The target is Protein DA1-related 1 from Platanthera zijinensis.

Target sequence: MSCLECFESSIMDIDECQPIYRDIQKFYKGLNMEIDQKIPLHLVESGVIHSKLCNYEIYIIFFLPCRITAGSLLAHEMMHAWLRLNGYKMLDPHVEEGICCVMSYIWLELEMKSDSGSNVASSSSSSSSIPYRKNQRSMFERKLAEYCKYSLKNGKLPIYGDGFREGYAAVLKYGLKNVLNHIKLKRRFPC

Starting minibinder sequence: RYLFQLEIIIEFLKALMSFLRNNGEEISEDDVDFVRDFFRRARRARRRIERNFRGGDEDGERALRRFRSLTDKLERPLEDYKRERRRR

A model of the two together, with the target as the first chain:
Amino acid sequence: MSCLECFESSIMDIDECQPIYRDIQKFYKGLNMEIDQKIPLHLVESGVIHSKLCNYEIYIIFFLPCRITAGSLLAHEMMHAWLRLNGYKMLDPHVEEGICCVMSYIWLELEMKSDSGSNVASSSSSSSSIPYRKNQRSMFERKLAEYCKYSLKNGKLPIYGDGFREGYAAVLKYGLKNVLNHIKLKRRFPC
Amino acid sequence: RYLFQLEIIIEFLKALMSFLRNNGEEISEDDVDFVRDFFRRARRARRRIERNFRGGDEDGERALRRFRSLTDKLERPLEDYKRERRRR
């Protein structure tokens, strides 16, 4: 079987995104950042792009071609929702987008380490209905994840690139919880 | 906010192009149709963003140019490949 054949079966519509959406919920819960509200997820393929997005709704402007792209996007967008639900307000764009990009990066890191099979801690087999397509696609997904991580670290867009680098450096130095607390009080990353 | 989603799609296209260059000799007809459909959807979304995103955001314009360049580079080889198979 070719890698493209395995990849082709990963094309996602909005209903197929539910498993990855639940994985993102678990990701946030594992960080003690539980989101106990159901965040509406909308695919805007042929409709009018909303001029103003709801702060706690997620709008996907493109279809999601595979698990890595869906997870990266949802981790980022879910952070916007988490910030709104937890009373973060009036953040400069580079702070908000930066921390959202950091969450996407952390998720990508964890997915890659899980695939390394450090242990079959996939004992999360409780996730039932597990897709059977495992090993062949992981090579493409790893390459894609590496491209995504590289793009986050080396981005040239001020809001996303500089924001990510500042936020990630802060998280490495102080830990995610302390960074989030500092942002809530000072509305910027700690030095 | 669409810029992050656009960047994600750009990285997917780069990975796909790299994968196809390394394994391109075994591209099936179904794989070609899949990629064409993906590009059609991506181009439609790009045009929608371009209509709504006009307004002088230089970073957004640069990202859109990269997106167009990548889709153009990948589409041409696939169309040539598909055209040759039809001649049979």

All structures and binding effects described here are computed predictions, and none is an experimental measurement.

Variant 1 combines E11A in the binder's first helix with D30R in its second, and it is a better predicted binder than the starting design. The starting design cannot be placed reliably on the target, whereas Ala11 now rests against target Tyr147 and Cys148. Arg30 only grazes target Glu8. A small nonpolar side chain plausibly suits the Tyr147 surface better than a carboxylate, although neither swap is tested alone. Both are carried forward.

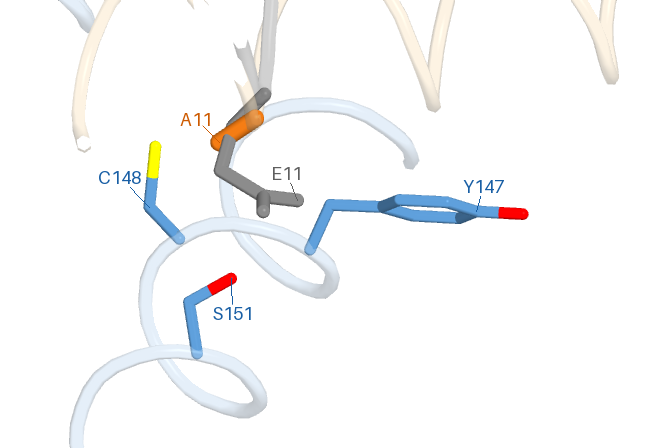
E11A beside target Tyr147, Cys148 and Ser151, with the old side chain in gray, the new one in orange and target residues in blue. Throughout, dashed lines are the polar contacts of just the one model drawn; the text counts only contacts that most of the models share.

Variant 2 introduces R1H, R30N and F34I, leaving predicted binding about level with the best design so far. At the binder's N-terminus, Arg1 forms a salt bridge with target Glu77, while histidine hydrogen bonds to target Glu77 and His80. Positions 30 and 34 give up their contacts with target Glu8 and Phe7, respectively, which suggests that these contribute little. The swaps are not kept.

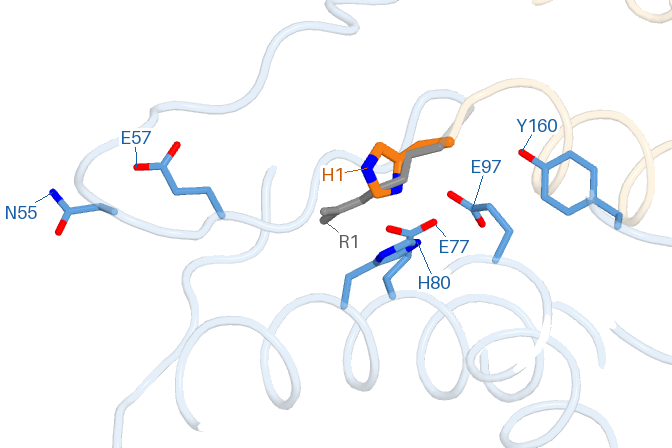
R1H with nearby target residues, including Glu77, His80 and Tyr160.

With Y2W, F4K and N22E, all in the first helix, variant 3 underperforms in silico. The binder no longer has a dependable position on the target. Previously, its Tyr2 lies against target Ile61, its Phe4 sits among target Ser72, Leu73, His76, Cys101 and Tyr160, and its Asn22 makes no lasting contact. Putting a charged lysine into the largely nonpolar pocket of Phe4 is the likeliest cause. All three swaps are dropped.

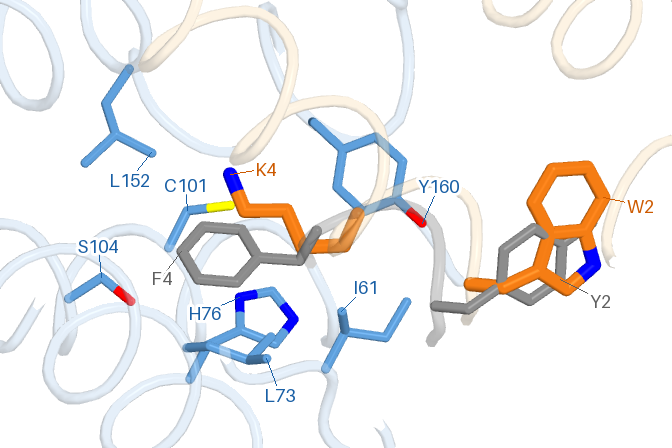
F4K and Y2W amid target residues including Ile61, Leu73, His76 and Tyr160.

The swaps in variant 4, F12I and D33R, are expected to enhance affinity. Phe12 reaches target Phe7, Pro65, Thr69, Phe140 and Leu144, while isoleucine keeps only Pro65 and Thr69. Position 33 stays out of contact. The binder shifts, bringing its Tyr2 against target Ile49 and Tyr59 and its Leu16 against target Leu144. Less bulk at position 12 may let the first helix seat more comfortably. Both swaps are retained.

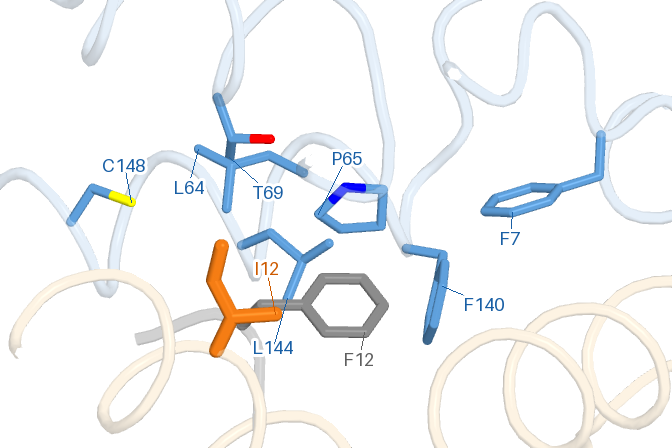
F12I near target residues including Pro65, Thr69, Phe140 and Leu144.

Variant 5, carrying R48Y and I49M in the second helix, is a poorer predicted binder. Arg48 hydrogen bonds to the backbone of target Val44 and Ile61, whereas tyrosine merely brushes the region around target Glu45. Position 49 moves from target Phe62 to Ile61 as the binder shifts. The ring probably cannot replace arginine's polar contacts, though the methionine may also contribute. Neither swap is kept.

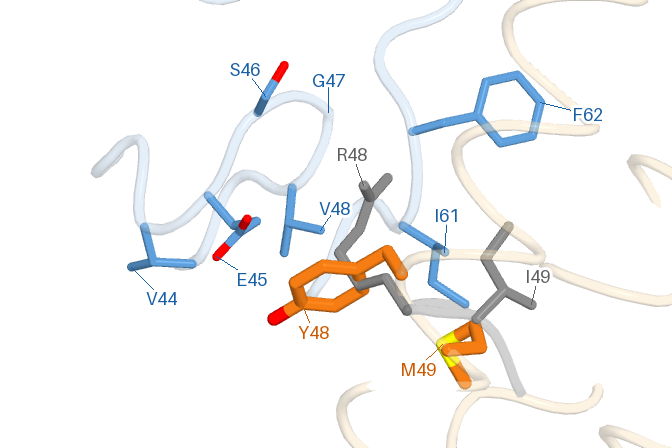
R48Y and I49M alongside target residues including Val44, Glu45, Ile61 and Phe62.

Variant 6 pairs I8M with A42T and outperforms the best design so far in silico. In the first helix, Ile8 touches target Leu64, and the longer, flexible methionine extends to target Thr69 and Leu73 as well. Thr42, in the second helix, has only slight contact with target Phe62, against which alanine sits more firmly. Fuller filling of the nonpolar space at position 8 therefore seems the likelier source of the gain. Both swaps are carried forward.

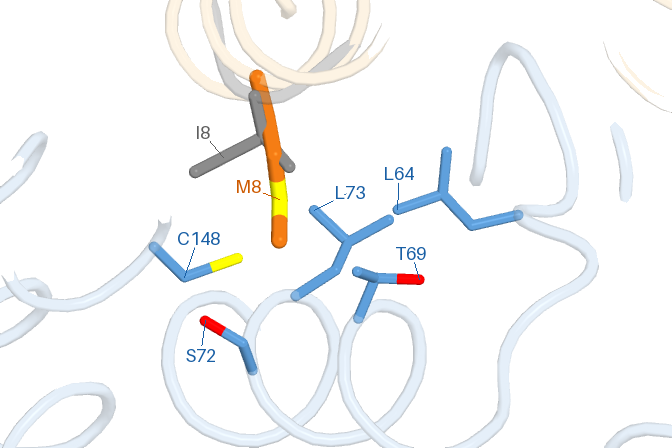
I8M with target Leu64, Thr69, Ser72, Leu73 and Cys148.

K14A and D31Q together make variant 7 a far poorer predicted binder. Ala14 gains a contact with target Tyr147 that lysine lacks, but position 31 leaves target Phe140 for Leu4. The binder shifts, separating its Tyr2 from target Tyr59 and its Met8 from target Leu64 and Leu73. These losses may account for the decline, but the contacts do not reveal which swap triggers them. This pair is discarded.

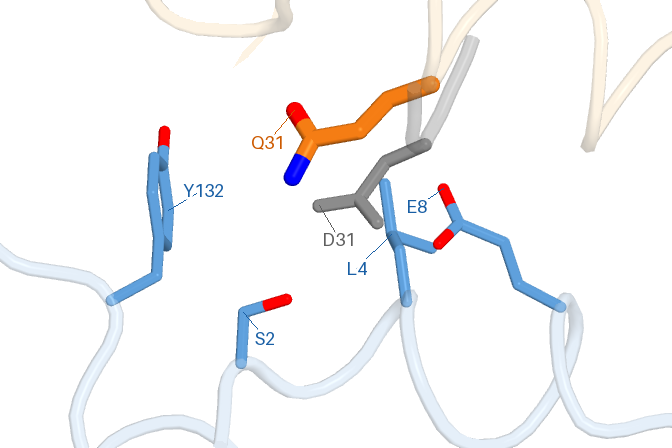
D31Q near target Ser2, Leu4, Glu8 and Tyr132, with the old binder superimposed on the new pose.

Variant 8 makes the swaps I12V, F19L and F34T, which are expected to enhance affinity. Val12 keeps target Leu64 and trades Thr69 for Pro65. Leu19 retains target Phe140 and Lys143 but releases Leu144, and Thr34 only skims target Pro65, where phenylalanine also reaches Cys66 and Phe140. Elsewhere, binder Met8 gains target Cys148, and binder Arg41 gains target Phe62 and a hydrogen bond to the Phe63 backbone. Each new side chain is smaller, so the set may relieve crowding. All three are kept.

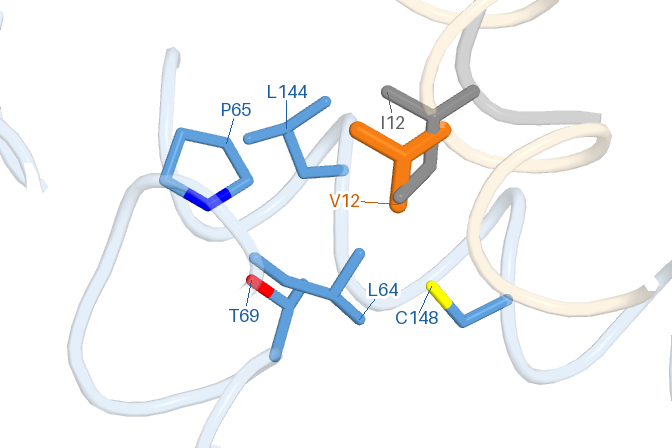
I12V among target Leu64, Pro65, Thr69, Leu144 and Cys148.

Variant 9 brings together L16M, S18D and D31Q and is a better predicted binder. Ser18 has no stable partner, but aspartate forms a salt bridge with target Lys143 and a hydrogen bond with target Tyr147, a plausible source of the improvement. Met16 keeps target Leu144 and exchanges Phe140 for Pro65. Gln31 stays on target Phe140 this time, so D31Q does not always cause the shift seen in variant 7. All three swaps are adopted.

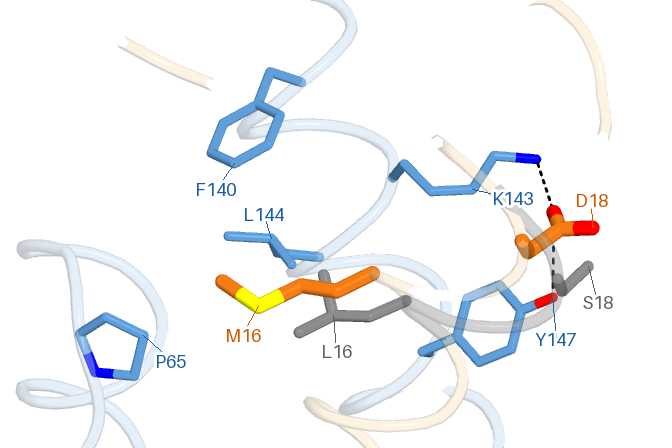
L16M and S18D beside target Pro65, Phe140, Lys143, Leu144 and Tyr147.

R1S, the only swap in variant 10, outperforms the best design so far in silico. Serine gives up arginine's salt bridge with target Glu77 and its contact with target His80, preserving only the backbone hydrogen bond to target Tyr160. The contacts do not explain the gain, but this salt bridge appears dispensable, as it does in variant 2. Ser1 is carried forward.

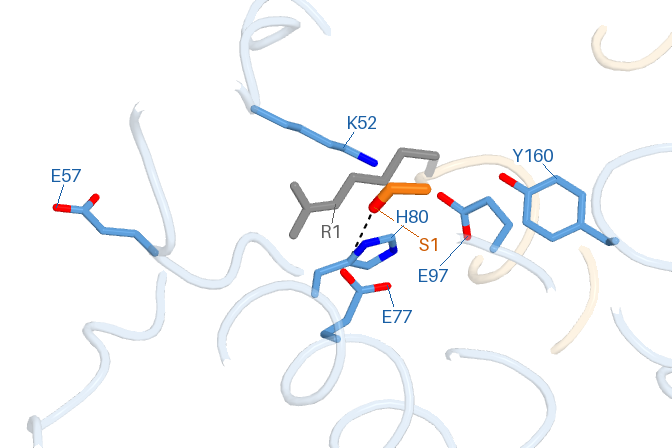
R1S with surrounding target residues, including Glu77, His80 and Tyr160.

In variant 11, Q5I, A15I and R48K are expected to reduce affinity sharply. Gln5, in the first helix, hydrogen bonds to target Glu77 and to the backbone of target Tyr59 and Ile61. Isoleucine still touches target Ile61 and Leu73 but cannot make these bonds. The bulkier Ile15 trades target Tyr147 for Phe140, Lys48 lacks arginine's salt bridge with target Glu45, and the binder shifts. The lost polar anchors probably matter, and none of the swaps is kept.

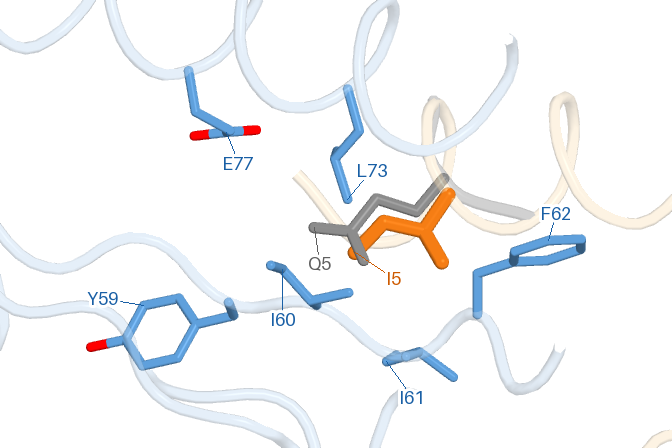
Q5I next to target Tyr59, Ile60, Ile61, Phe62, Leu73 and Glu77.

Variant 12 carries E7T alone and underperforms in silico by a wide margin. Glu7, in the first helix, only grazes target Ser151 and Leu157, and threonine grazes just Leu157. Yet the binder moves, parting its Tyr2 from target Tyr59, its Phe4 from target Leu152 and its Gln5 from target Glu77. The faint contacts at position 7 do not explain so large an effect. Glutamate stays.

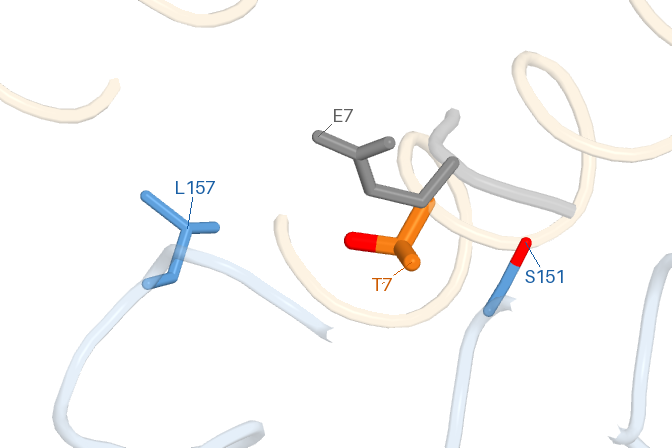
E7T beside target Ser151 and Leu157.

Variant 13, with Q5H and R41N, is a much poorer predicted binder. His5 preserves the hydrogen bond to the backbone of target Ile61 but loses those to target Tyr59 and Glu77. The shorter Asn41 touches target Phe63 without arginine's bond to its backbone. As the binder shifts, its Phe4 also leaves target Tyr160. Histidine seems an incomplete substitute for the glutamine amide, though either swap could be responsible. Both are dropped.

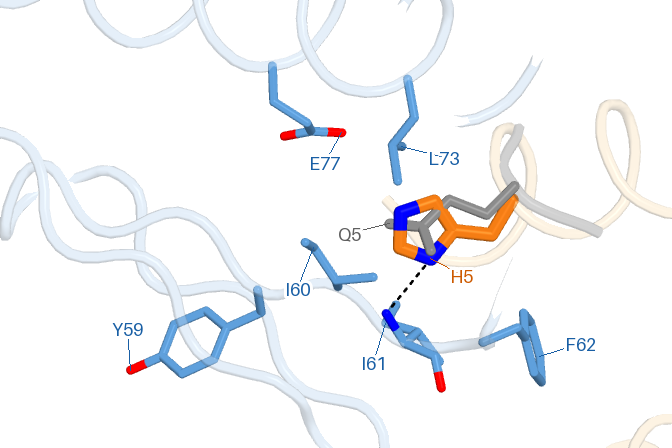
Q5H with target Tyr59, Ile60, Ile61, Phe62, Leu73 and Glu77.

Y2I and F4L, the swaps in variant 14, are expected to reduce affinity greatly. Ile2 keeps target Ile61 but not Tyr59. Leu4 holds only target His76, where phenylalanine also reaches target Leu73, Cys101, Leu152 and Tyr160. The binder shifts, and its Gln5 loses the bond to target Glu77. Together with variant 3, this suggests that the pocket needs an aromatic ring's breadth, although position 2 changes in both cases. Neither swap is retained.

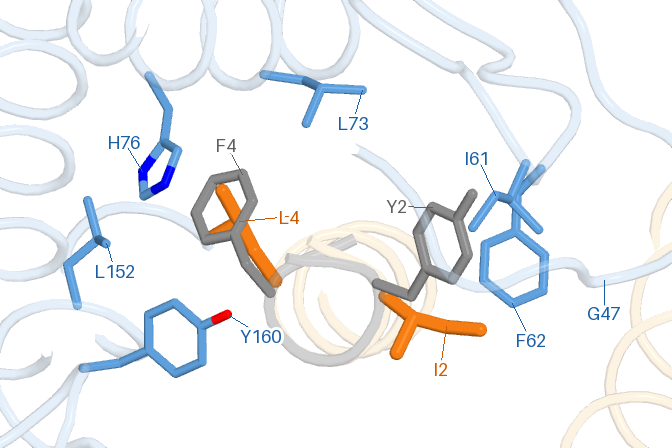
F4L and Y2I among target residues including Ile61, Leu73, His76, Leu152 and Tyr160.

Variant 15 combines Y2V, Q31Y and R48Y and underperforms heavily in silico. Val2 falls short of target Tyr59, and Tyr31 lies on target Leu4 instead of Phe140. Tyr48 exchanges arginine's salt bridge with target Glu45 for contacts with target Val48 and Ile49. In the shifted complex, this new nonpolar packing apparently fails to make up for the lost interactions. The swaps are set aside.

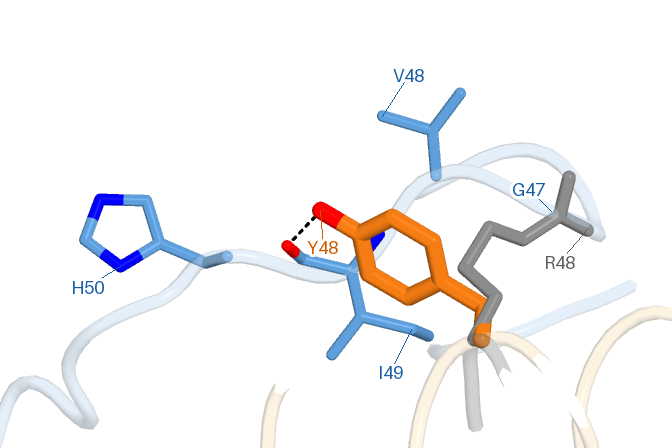
R48Y near target Gly47, Val48, Ile49 and His50, with the old binder superimposed on the new pose.

With Y2F, E26D and T42N, variant 16 is a far poorer predicted binder. Phe2, lacking the tyrosine hydroxyl, keeps target Ile61 but moves from Tyr59 to Ile49. In a binder loop, position 26 swaps a glancing contact with target Met139 for one with Ser2. Asn42 adds a hydrogen bond to the backbone of target Phe63. However, the binder shifts and its Gln5, Met8 and Val12 lose target Glu77, Leu152 and Leu64, respectively, which likely outweighs that addition. No swap is kept.

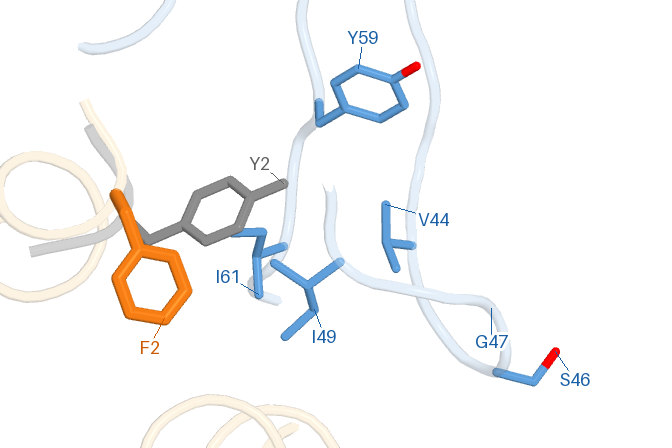
Y2F beside target residues including Ile49, Tyr59 and Ile61.

Variant 17 introduces Q5Y and F38Y, which are expected to reduce affinity substantially. Tyr5 lies against target Ile61, Leu64 and Leu73 with none of glutamine's hydrogen bonds. In the second helix, Tyr38 keeps target Phe62 and Pro65 but trades Leu64 for Phe7 as the binder shifts. Like isoleucine and histidine, tyrosine seems unable to reproduce the polar network at position 5, although none of them is tested alone. Both swaps are discarded.

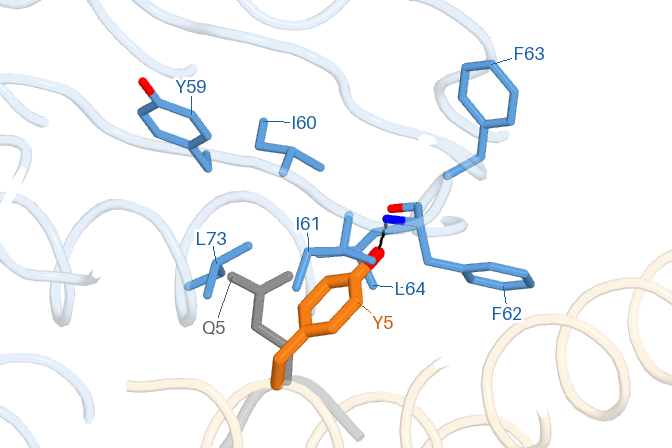
Q5Y amid target residues including Tyr59, Ile61, Leu64 and Leu73.

Variant 18, carrying E7K, E25L and I49L, underperforms markedly in silico. Lys7 engages the target more than glutamate does, hydrogen bonding to Ser151 and lying against Leu157 and Tyr160. Position 25 remains out of contact, and Leu49 leaves target Phe62 for Ile49 and Ile61. The binder shifts, with its Phe4 and Met8 losing target Leu152 and its Gln5 losing target Glu77. Given variant 12, glutamate at position 7 may help maintain the pose, perhaps through its charge. The swaps are not kept.

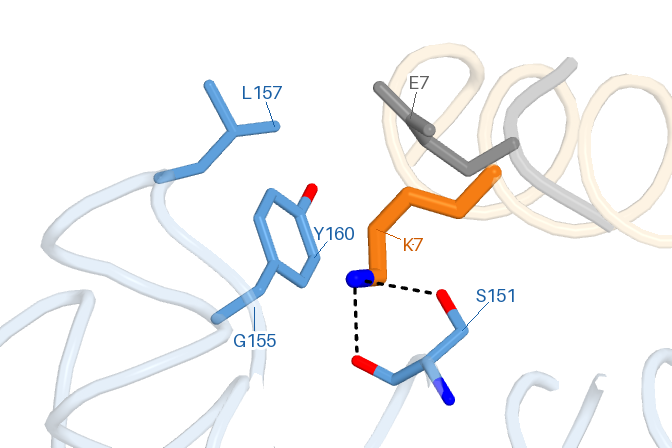
E7K with target Ser151, Gly155, Leu157 and Tyr160.

The best design overall is variant 10, a far better predicted binder than the starting design, with a confidently modelled interface. It carries R1S, I8M, E11A, F12V, L16M, S18D, F19L, D30R, D31Q, D33R, F34T and A42T.

Final sequence: SYLFQLEMIIAVLKAMMDLLRNNGEEISERQVRTVRDFFRRTRRARRRIERNFRGGDEDGERALRRFRSLTDKLERPLEDYKRERRRR

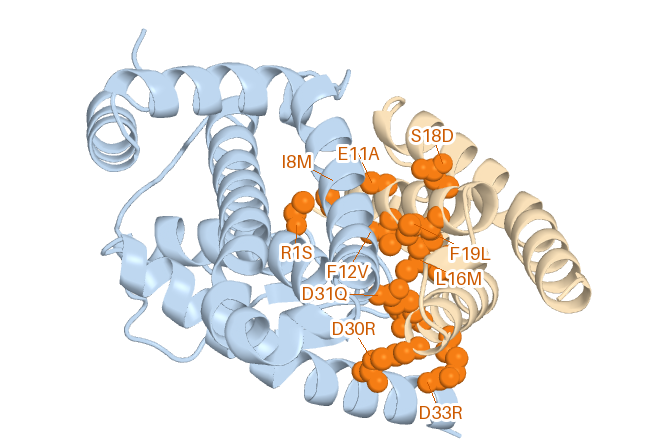
The whole final complex, with the target in pale blue, the binder in pale orange and side chains that differ from the start as orange spheres.

For this target, the predictions favor a first helix anchored by an aromatic ring and a polar amide. Binder Phe4 fills the pocket formed by target Leu73, His76, Cys101, Leu152 and Tyr160, while binder Gln5 hydrogen bonds to target Glu77 and the strand backbone at Tyr59 and Ile61. Binder Tyr2 covers target Tyr59 and Ile61. Further along, the models favor methionine at position 8, small to medium nonpolar side chains at 11, 12, 15 and 19, and aspartate at 18 facing target Lys143 and Tyr147. In the second helix, they favor Phe38 and Ile49 against target Phe62, Arg41 bonded to the backbone of target Phe63, and Arg48 paired with target Glu45.

The predictions argue against replacing binder Tyr2, Phe4, Gln5, Glu7 or Arg48, and against extra bulk at position 12. Only the preferences for Glu7 and for serine over arginine at position 1 rest on single swaps; the others are inferred from combinations. New contacts that come at the cost of displacing the first helix from its final pose are best avoided, since they repeatedly accompany much weaker predicted binding.